# Side-chain swaps in a minibinder against a DUF2384 protein

The starting design was a helical minibinder of 68 residues, modelled against a DUF2384 domain-containing protein from Xanthomonadaceae. All structures and outcomes here were computed, and none was confirmed by experiment.

Target sequence: MTSSPGVPDPTSILAMAAARRTELSRNWATAEDLGAGATEMRKSGQLLGVYLTDPQPHYRFPAWQFQQDGWPVAHFSEMLRIMRDHGGYLDKDRSPTGWSEVEWFLTPHVLLNGECPAEVLAHDPQAVLEAARIEFIEDGNAGGF

Starting binder: MSKKEKKILELLKKDPKDDDKNVLAGHYVKSFSKEELKDVANSEKKGDDAHHIEAFRKRAKKELKLRR

Co-folded model of the target and the binder:
């Protein structure tokens, strides 16, 4: 494996992913930053939190889910429910770390004209909701685009 | 499957964490040629490997659609 430049080492790929997750989440609020109730809102599907282990186990909350007033964007809990209930590209047998959801929100989407859902959330949460419905409910067995 | 594809499948099977498998599969398929993606997407699922291969196949199919 290490002598084949065409097949990167799994350890290096995982290290790069961990570094990217640290960089993505660097400025995302912790549950402590958000205050009382954040953990319960995460557990009930009202907030998206991602699991990190460094420096110790904790969750951080992607900034793009919040409006300027501090509340989640419109329809956000329904978007999360759809993705978690119908699990197309998101394997329901995996640990609920939030990273599969973040991947969806940060991946260009054909139904959003090539923008990623996170970029669209602030100005058109309804379009993001509809993209999730089509991908996970209507096209769930076909695996989406 | 090619020798490269089989080697990558074996690497995916060794990792016990589902999140890690998802990360690795997603990364590896982005480096594949169109021909390699078609080969993975059309591979047969047999024996004890069936569950380990399915995520790899799904990721390959998604990548082919994105490149169209």
């Amino acid at each position: 494996m290490t002598s084949s430049p065409g097949v990167p080492d799994p350890t290096s790929i995982l290290a790069m992913a961990a570094a990217r997750r640290t960089e993505l989440s660097r400025n995302w609020a912790t549950a402590e930053d958000l205050g009382a109730g954040a953990t319960e809102m995460r557990k009930s599907g009202q907030l998206l939190g991602v699991y990190l282990t460094d420096p110790q186990p904790h969750y951080r909350f992607p900034a793009w889910q919040f409006q300027q007033d501090g509340w989640p964007v419109a329809h956000f809990s329904e978007m999360l429910r759809i993705m978690r209930d119908h699990g197309g590209y998101l394997d329901k047998d995996r640990s609920p770390t939030g990273w599969s959801e973040v991947e969806w929100f940060l991946t260009p989407h054909v139904l959003l004209n090539g923008e990623c859902p996170a970029e669209v959330l602030a100005h058109d949460p309804q379009a993001v909701l509809e993209a999730a419905r089509i991908e996970f409910i209507e096209d769930g067995n076909a695996g989406g685009f | 499957m090619s020798k490269k594809e089989k080697k990558i499948l074996e690497l995916l099977k060794k990792d016990p964490k589902d999140d890690d498998k998802n990360v690795l599969a997603g990364h590896y398929v982005k480096s594949f040629s169109k021909e390699e993606l078609k080969d993975v997407a059309n591979s047969e699922k047999k024996g004890d490997d069936a569950h380990h291969i399915e995520a790899f196949r799904k990721r390959a199919k998604k990548e082919l659609k994105l490149r169209r």

Binder helix 2 lay along a largely nonpolar stretch near the target's N terminus. Its Asp20, Val23, Leu24, His27 and Tyr28 together covered target Val7, Pro8, Pro10, Ile13 and Leu14, while its Asp19 formed a salt bridge with target Arg21. From binder helix 1, Ile8 and Leu11 touched target Val7 and Pro10. On binder helix 4, Arg59 paired with target Glu103 and Lys65 rested against target Phe145.

Each variant was made from, and compared with, the best design so far, called the reference. Residues below belong to the binder unless marked as the target's.

## Variant 1

Swapping Leu24 to Ile and His51 to Lys was predicted to destabilize the complex greatly. Leu24 had nestled among target Pro10, Ile13 and Leu14, whereas His51, on helix 4, had no consistent partner. The variant could not be placed reliably. Isoleucine branches closer to the backbone than leucine and may have fitted this helical site poorly, though the two swaps were not separated.

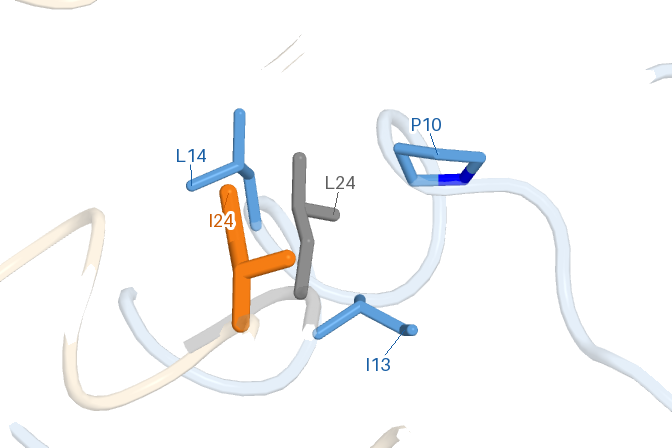
Leu24 to Ile beside target Pro10, Ile13 and Leu14, with the old side chain gray, the new one orange and target residues blue. Dashes in these pictures mark polar contacts in a single prediction; the discussion ignores those that don't recur across predictions.

## Variant 2

With Asp18 to Asn and Tyr28 to Val, both on helix 2, predicted affinity fell sharply. Asp18 had only grazed target Asp93 and Arg94, but Tyr28 had lain against target Val7, Pro8 and Ile13 and hydrogen-bonded to that proline's backbone. No dependable binding arrangement emerged. Valine lacks both tyrosine's reach and its hydroxyl, making it the likelier cause.

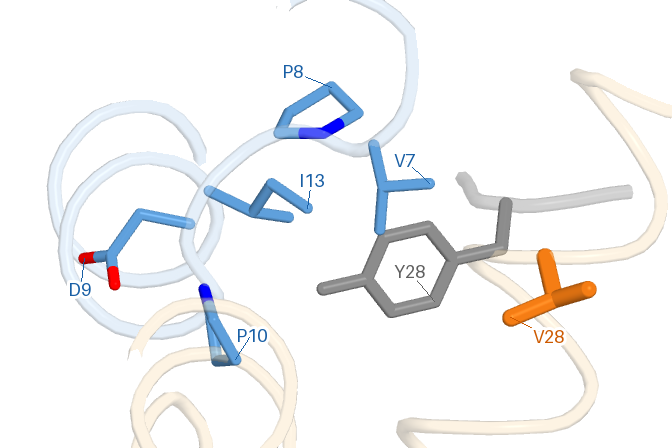
Tyr28 to Val, overlaid on the reference pose, near target Val7, Pro8 and Ile13.

## Variant 3

Asp15 to Phe and Lys65 to Met gave a far better predicted binder. In the loop before helix 2, Asp15 had scarcely reached target Leu14, whereas Phe15 covered both target Pro10 and Leu14. Position 65 left target Phe145 for target Val110 and Glu135. The binder shifted, gaining a hydrogen bond from Asn22 to target Ser100 and losing the contact between Ile8 and target Val7.

Both swaps replaced a charge with a side chain that is easier to bury, so either could have contributed. Both were carried into the new reference.

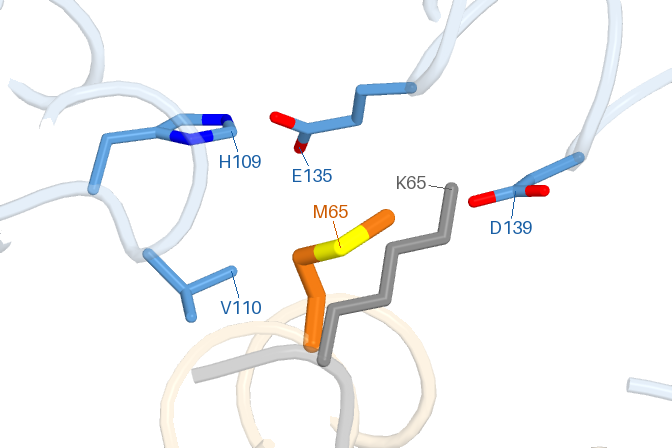
Lys65 to Met near target Val110 and Glu135, with the old binder overlaid on the new pose.

## Variant 4

Pairing Tyr28 to Val with Lys62 to Met was computed to be strongly unfavorable. Val28 kept only a faint touch on target Pro8, losing the hydrogen bond and the packing against target Ile13. On helix 4, Met62 gave up target Thr107 and merely brushed target Tyr89 and Trp104. A second large loss involving Val28 strengthened the case for tyrosine.

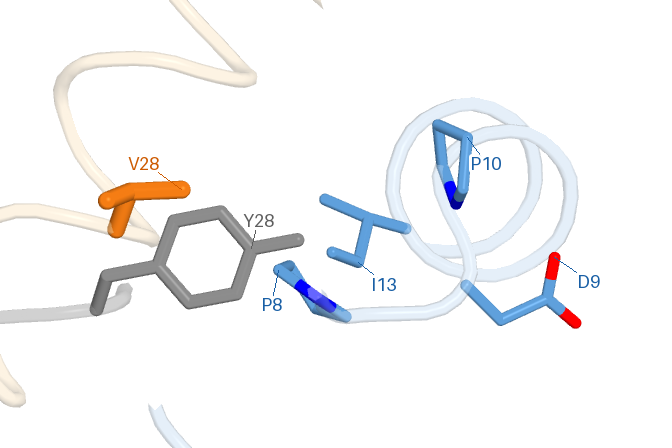
Tyr28 to Val beside target Pro8, Pro10 and Ile13.

## Variant 5

After His27 to Leu and Asn42 to Gln, predicted binding was reduced. Leu27 met target Ile13 as histidine had, and position 42, on helix 3, had no persistent contact in either form. Asp19 even gained a hydrogen bond to target Thr97. The contacts did not explain the decline.

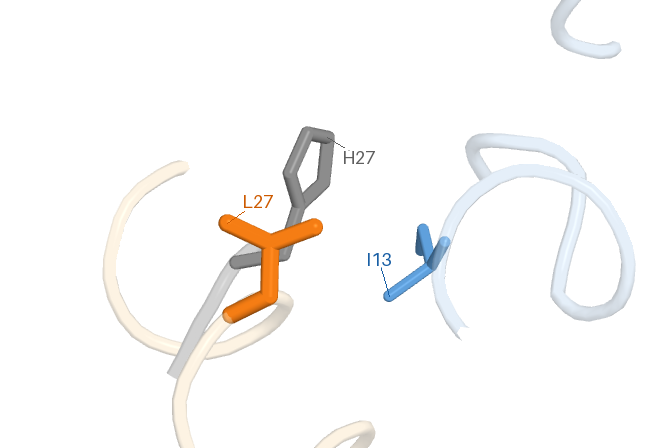
His27 to Leu next to target Ile13.

## Variant 6

Val23 to Arg and Ala41 to Phe made a far poorer predicted binder. Val23 had fitted against target Leu14 and Ala17. Arginine found a salt bridge with target Glu103 but also approached the positive charge of target Arg21, and the bond from Asn22 to target Ser100 disappeared. Repulsion and lost packing probably outweighed the new bridge, although Phe41, now against target Phe145, may have shared the blame.

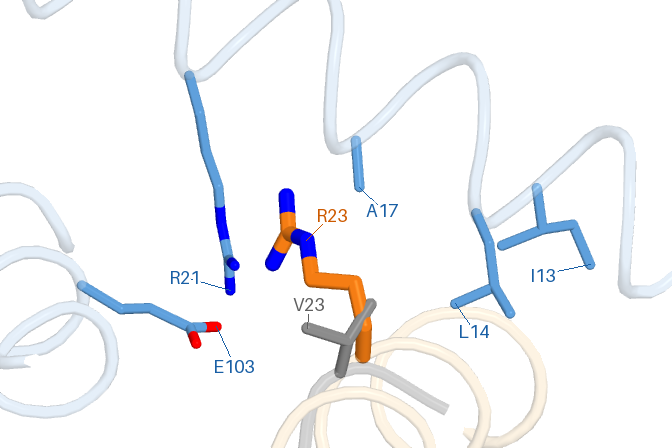
Val23 to Arg among target Leu14, Ala17, Arg21 and Glu103.

## Variant 7

Changing Phe15 to Asp and His51 to Ser lowered predicted affinity steeply. Position 15 lost its hold on target Pro10 and Leu14, and Leu11 also parted from that proline. His51 had only a marginal contact with target Leu90 to lose. This suggested that the phenyl ring had supplied an important part of the gain in variant 3.

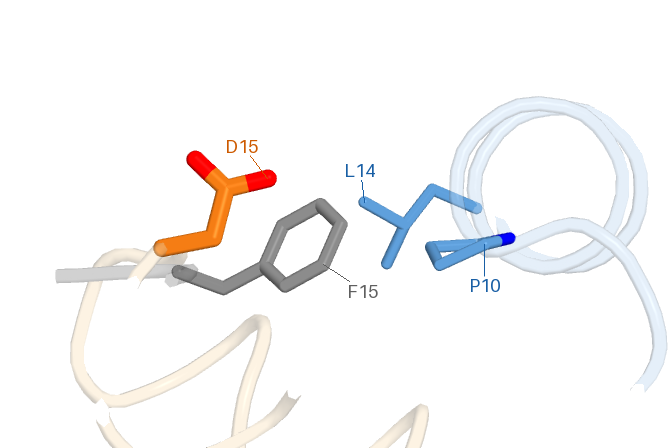
Phe15 to Asp beside target Pro10 and Leu14.

## Variant 8

Asp20 to Asn and His27 to Phe left predicted binding essentially unchanged. Asn20 stayed against target Leu14, suggesting that this contact did not need a negative charge. Phe27 kept target Ile13 and added target Pro8, while elsewhere one hydrogen bond formed and another broke. The extra packing brought no net advantage, and neither swap was kept.

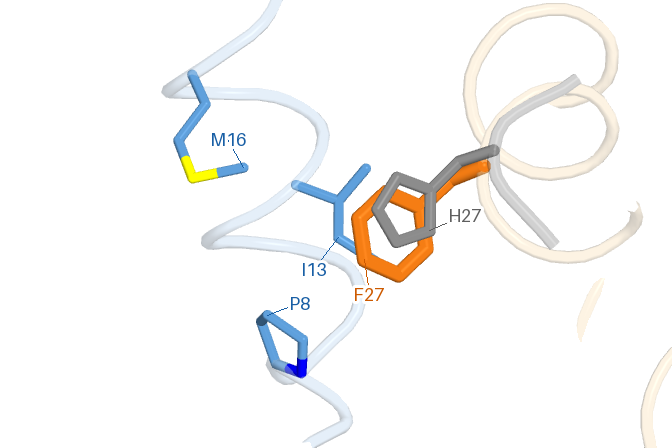
His27 to Phe near target Pro8, Ile13 and Met16.

## Variant 9

Asp20 to Trp with Tyr28 to Val was predicted to destabilize the complex severely. The original residues had met target Leu14, Pro8 and Ile13, but the variant's position on the target was uncertain. Since Val28 had already accompanied two large losses, little could be concluded about the tryptophan itself.

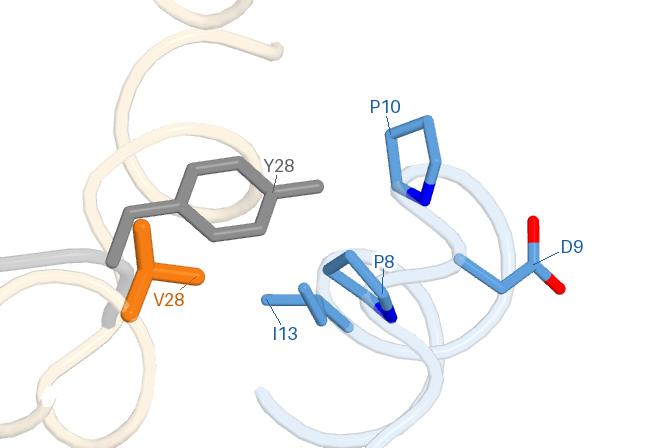
Tyr28 to Val, overlaid on the reference pose, near target Pro8, Pro10 and Ile13.

## Variant 10

With Leu11 to Ser and Lys62 to Arg, predicted affinity rose. Lys62 had rested on target Thr107, whereas Arg62 lay against target Trp104 and formed a salt bridge with target Glu135. Arginine's flat, charged tip suits both an aromatic ring and a carboxylate, making it the more plausible contributor, especially as Ser11 retained little contact with target Pro10. Both swaps entered the reference.

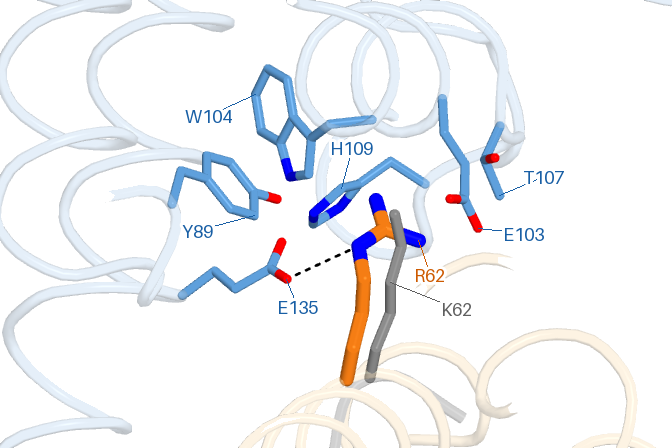
Lys62 to Arg among target Trp104, Thr107 and Glu135.

## Variant 11

Phe15 to Arg and Lys38 to Arg were computed to be highly unfavorable together. Phe15 had covered target Pro10 and Leu14, while Lys38, on helix 3, had just skimmed target Phe145. The variant yielded no trustworthy pose. Charges of both signs at position 15 had now accompanied large losses, consistent with a need for nonpolar surface there.

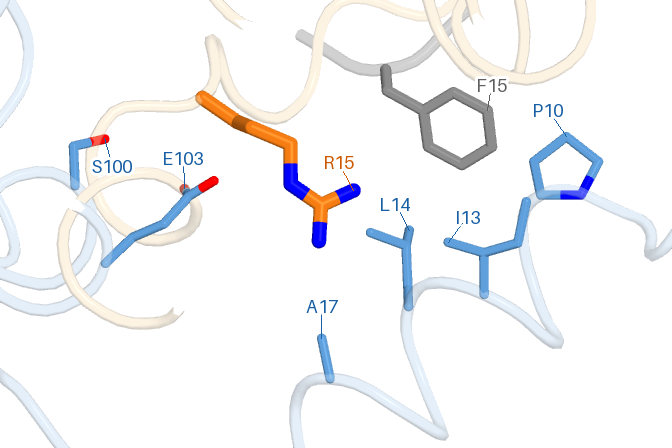
Phe15 to Arg, overlaid on the reference pose, near target Pro10, Ile13 and Leu14.

## Variant 12

Swapping Asp19 to Tyr and His51 to Tyr greatly reduced predicted binding. Asp19 had paired with target Arg21 and touched target Thr97, but Tyr19 made only a glancing contact with target Leu14. Asn22 also lost its bond to target Ser100. Position 51 had no lasting partner before or after, so the missing salt bridge offered the simplest explanation.

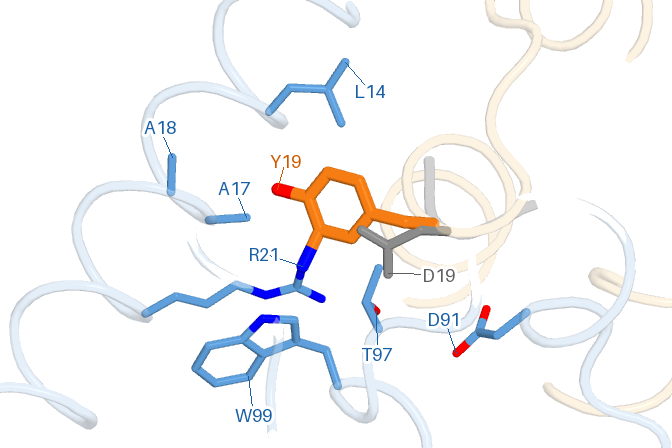
Asp19 to Tyr near target Leu14, Arg21 and Thr97.

## Variant 13

Lys61 to Ile and Arg62 to His, neighbors on helix 4, were predicted to stabilize the complex. Lys61 had hardly engaged the target's C-terminal tail, whereas Ile61 settled against target Asp139, Gly140 and Phe145. His62 gave up target Trp104 but held target Glu135 through packing and a hydrogen bond.

The binder shifted, bringing Asp18 and Lys21 onto target Leu90, although Asp19 approached the like-charged target Asp91 and Arg59 lost its bridge to target Glu103. Nonpolar packing by isoleucine may have helped, but its effect could not be separated from the histidine's. This variant became the reference.

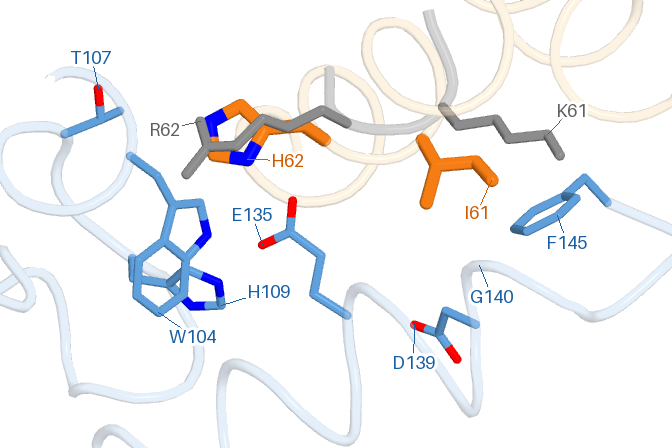
Lys61 to Ile and Arg62 to His near target Trp104, Glu135, Asp139, Gly140 and Phe145.

## Variant 14

Asp20 to Phe and Glu54 to Ser produced a much poorer predicted binder. Asp20 had sat against target Leu14, and Glu54, on helix 4, had lightly touched target Gly88. As with tryptophan at position 20, no reliable complex was obtained. Because asparagine had been tolerated, bulk may have been the problem, though neither aromatic residue was tried alone.

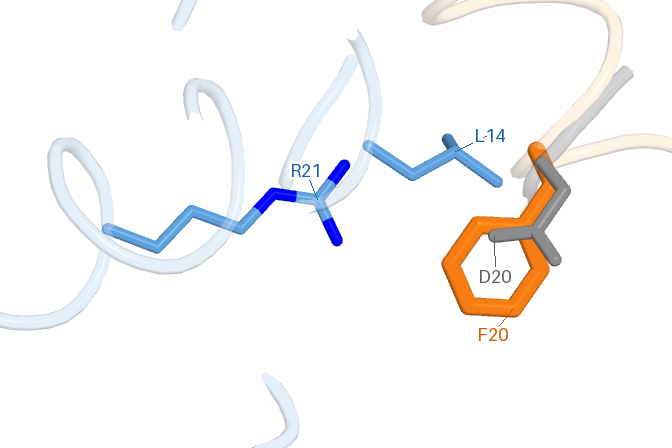
Asp20 to Phe beside target Leu14 and Arg21.

## Variant 15

Following Asp19 to Ser and Arg57 to Tyr, predicted affinity dropped sharply. Asp19 had linked target Arg21 and Thr97, while Arg57, on helix 4, had hydrogen-bonded to the backbone of target Gly140. The variant's placement was unresolved. Serine cannot form a salt bridge, so the result fitted variant 12, but removing the arginine could also have mattered.

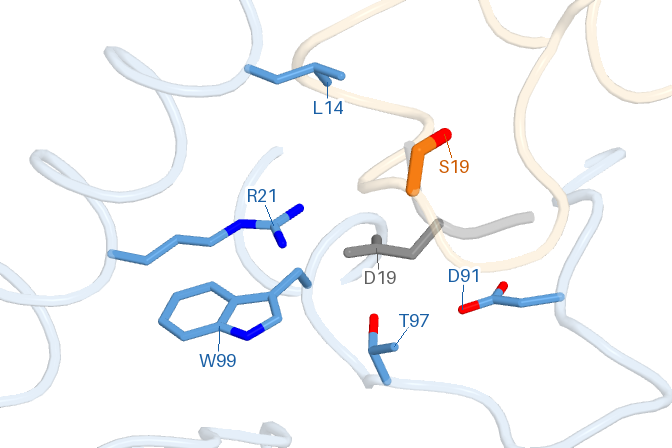
Asp19 to Ser, overlaid on the reference pose, near target Arg21, Asp91 and Thr97.

## Variant 16

The combination of Lys38 to Glu and Glu54 to Gln was computed to be unfavorable. Lys38 lay against target Phe145 in the reference, and glutamate lost that contact, perhaps because a shorter, acidic side chain suits an aromatic face less well. Position 54 remained at the fringe of target Gly88. Asn22 also lost its hydrogen bonds to target Asp91 and Ser100, though new bonds to the target backbone appeared elsewhere.

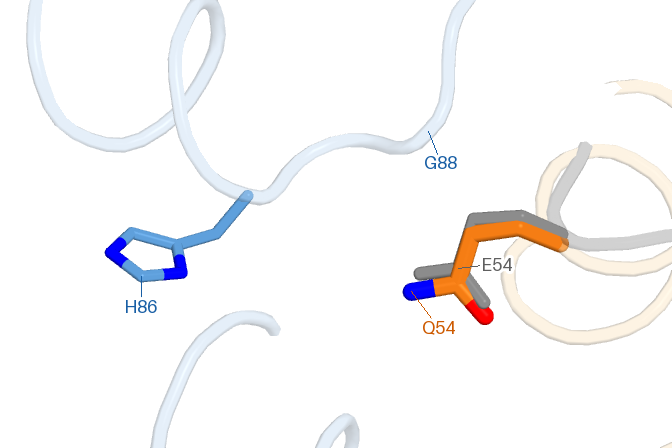
Glu54 to Gln beside target His86 and Gly88.

## Variant 17

His27 to Phe and Ala55 to Leu reduced predicted binding. Phe27 again reached target Pro8 and Ile13, as in the neutral variant 8, which pointed toward position 55 on helix 4. Ala55 had touched target Leu90, but leucine did not, and Asp18 and Lys21 lost that partner too. The larger side chain may have disrupted a close fit.

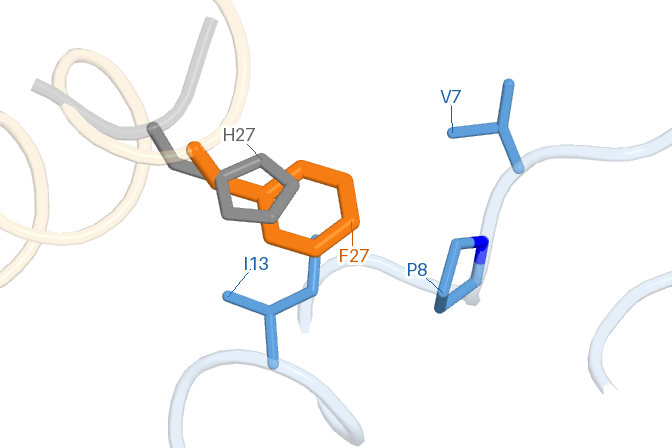
His27 to Phe near target Val7, Pro8 and Ile13.

## Variant 18

With Asp18 to Gly and Ala41 to Ser, predicted affinity stayed about level. Gly18 forfeited a salt bridge to target Arg94 and most of the packing against target Leu90 and Asp91, while Ser41 only brushed the target's tail. New contacts from His62 to target Thr107 and from Leu64 to target Phe145 may have compensated. The reference was retained.

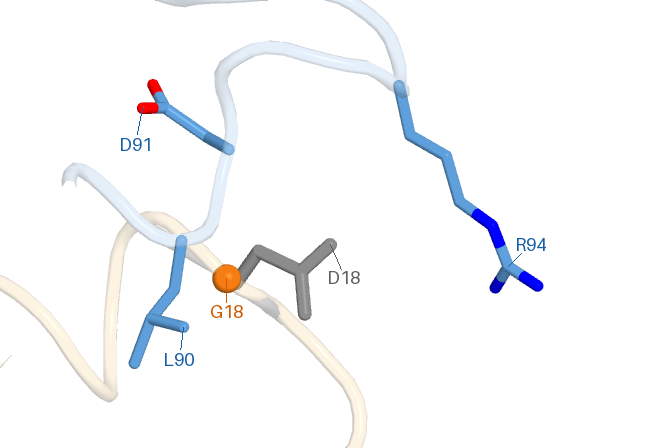
Asp18 to Gly beside target Leu90, Asp91 and Arg94.

## Variant 19

Ala41 to Trp and Ala55 to Phe were predicted to destabilize the complex strongly. Position 41 moved from target Phe145 to target Gly143. Phe55 lost target Leu90, as did Asp18 and Lys21, repeating the pattern seen with Leu55. Both alanines plausibly occupied sites with little spare room, although their individual effects remained unknown.

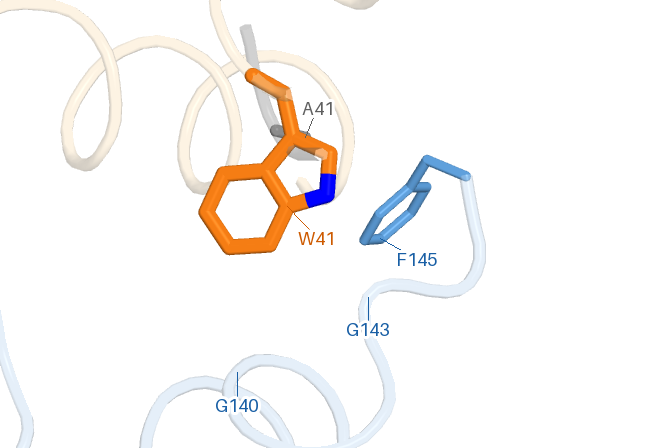
Ala41 to Trp near target Gly140, Gly143 and Phe145.

## The final design and what the target wants

Variant 13 was the best overall and a far better predicted binder than the start. It carried Leu11 to Ser, Asp15 to Phe, Lys61 to Ile, Lys62 to His (by way of arginine) and Lys65 to Met.

Final binder: MSKKEKKILESLKKFPKDDDKNVLAGHYVKSFSKEELKDVANSEKKGDDAHHIEAFRKRAIHELMLRR

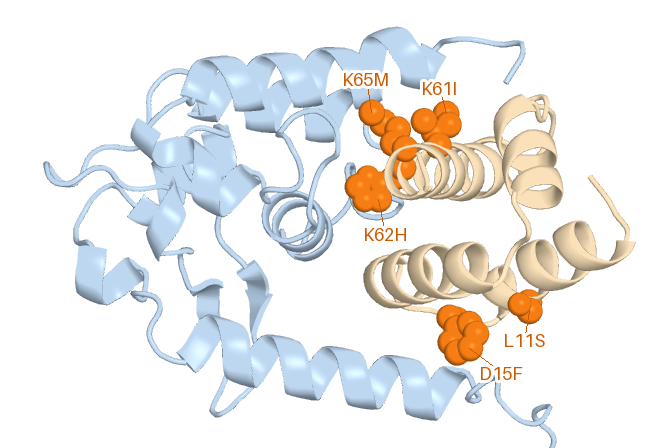
The final complex, with the target pale blue, the binder pale orange and side chains that differ from the start as orange spheres.

The predictions favored nonpolar cover for target Pro10, Ile13, Leu14 and Ala17, supplied by binder Phe15, Val23, Leu24 and Tyr28, with a ring also at position 27. Beside this patch, they favored an acid at binder position 19 facing target Arg21. Binder Asn22 added hydrogen bonds to target Asp91 and Ser100, and a small residue at binder position 55 appeared to let several side chains gather around target Leu90.

Toward the target's C terminus, the predictions favored hydrophobic residues at binder positions 61 and 65, against target Phe145 and Val110 respectively, and a side chain at position 62 able to bond with target Glu135.

They argued against charge at binder positions 15 and 23, isoleucine at 24, valine at 28, an acid at 38, and bulky residues at 20, 41 and 55. Because every variant held two swaps, these preferences remained inferences, best supported where similar losses recurred with different companion swaps, as at positions 15, 19, 28 and 55.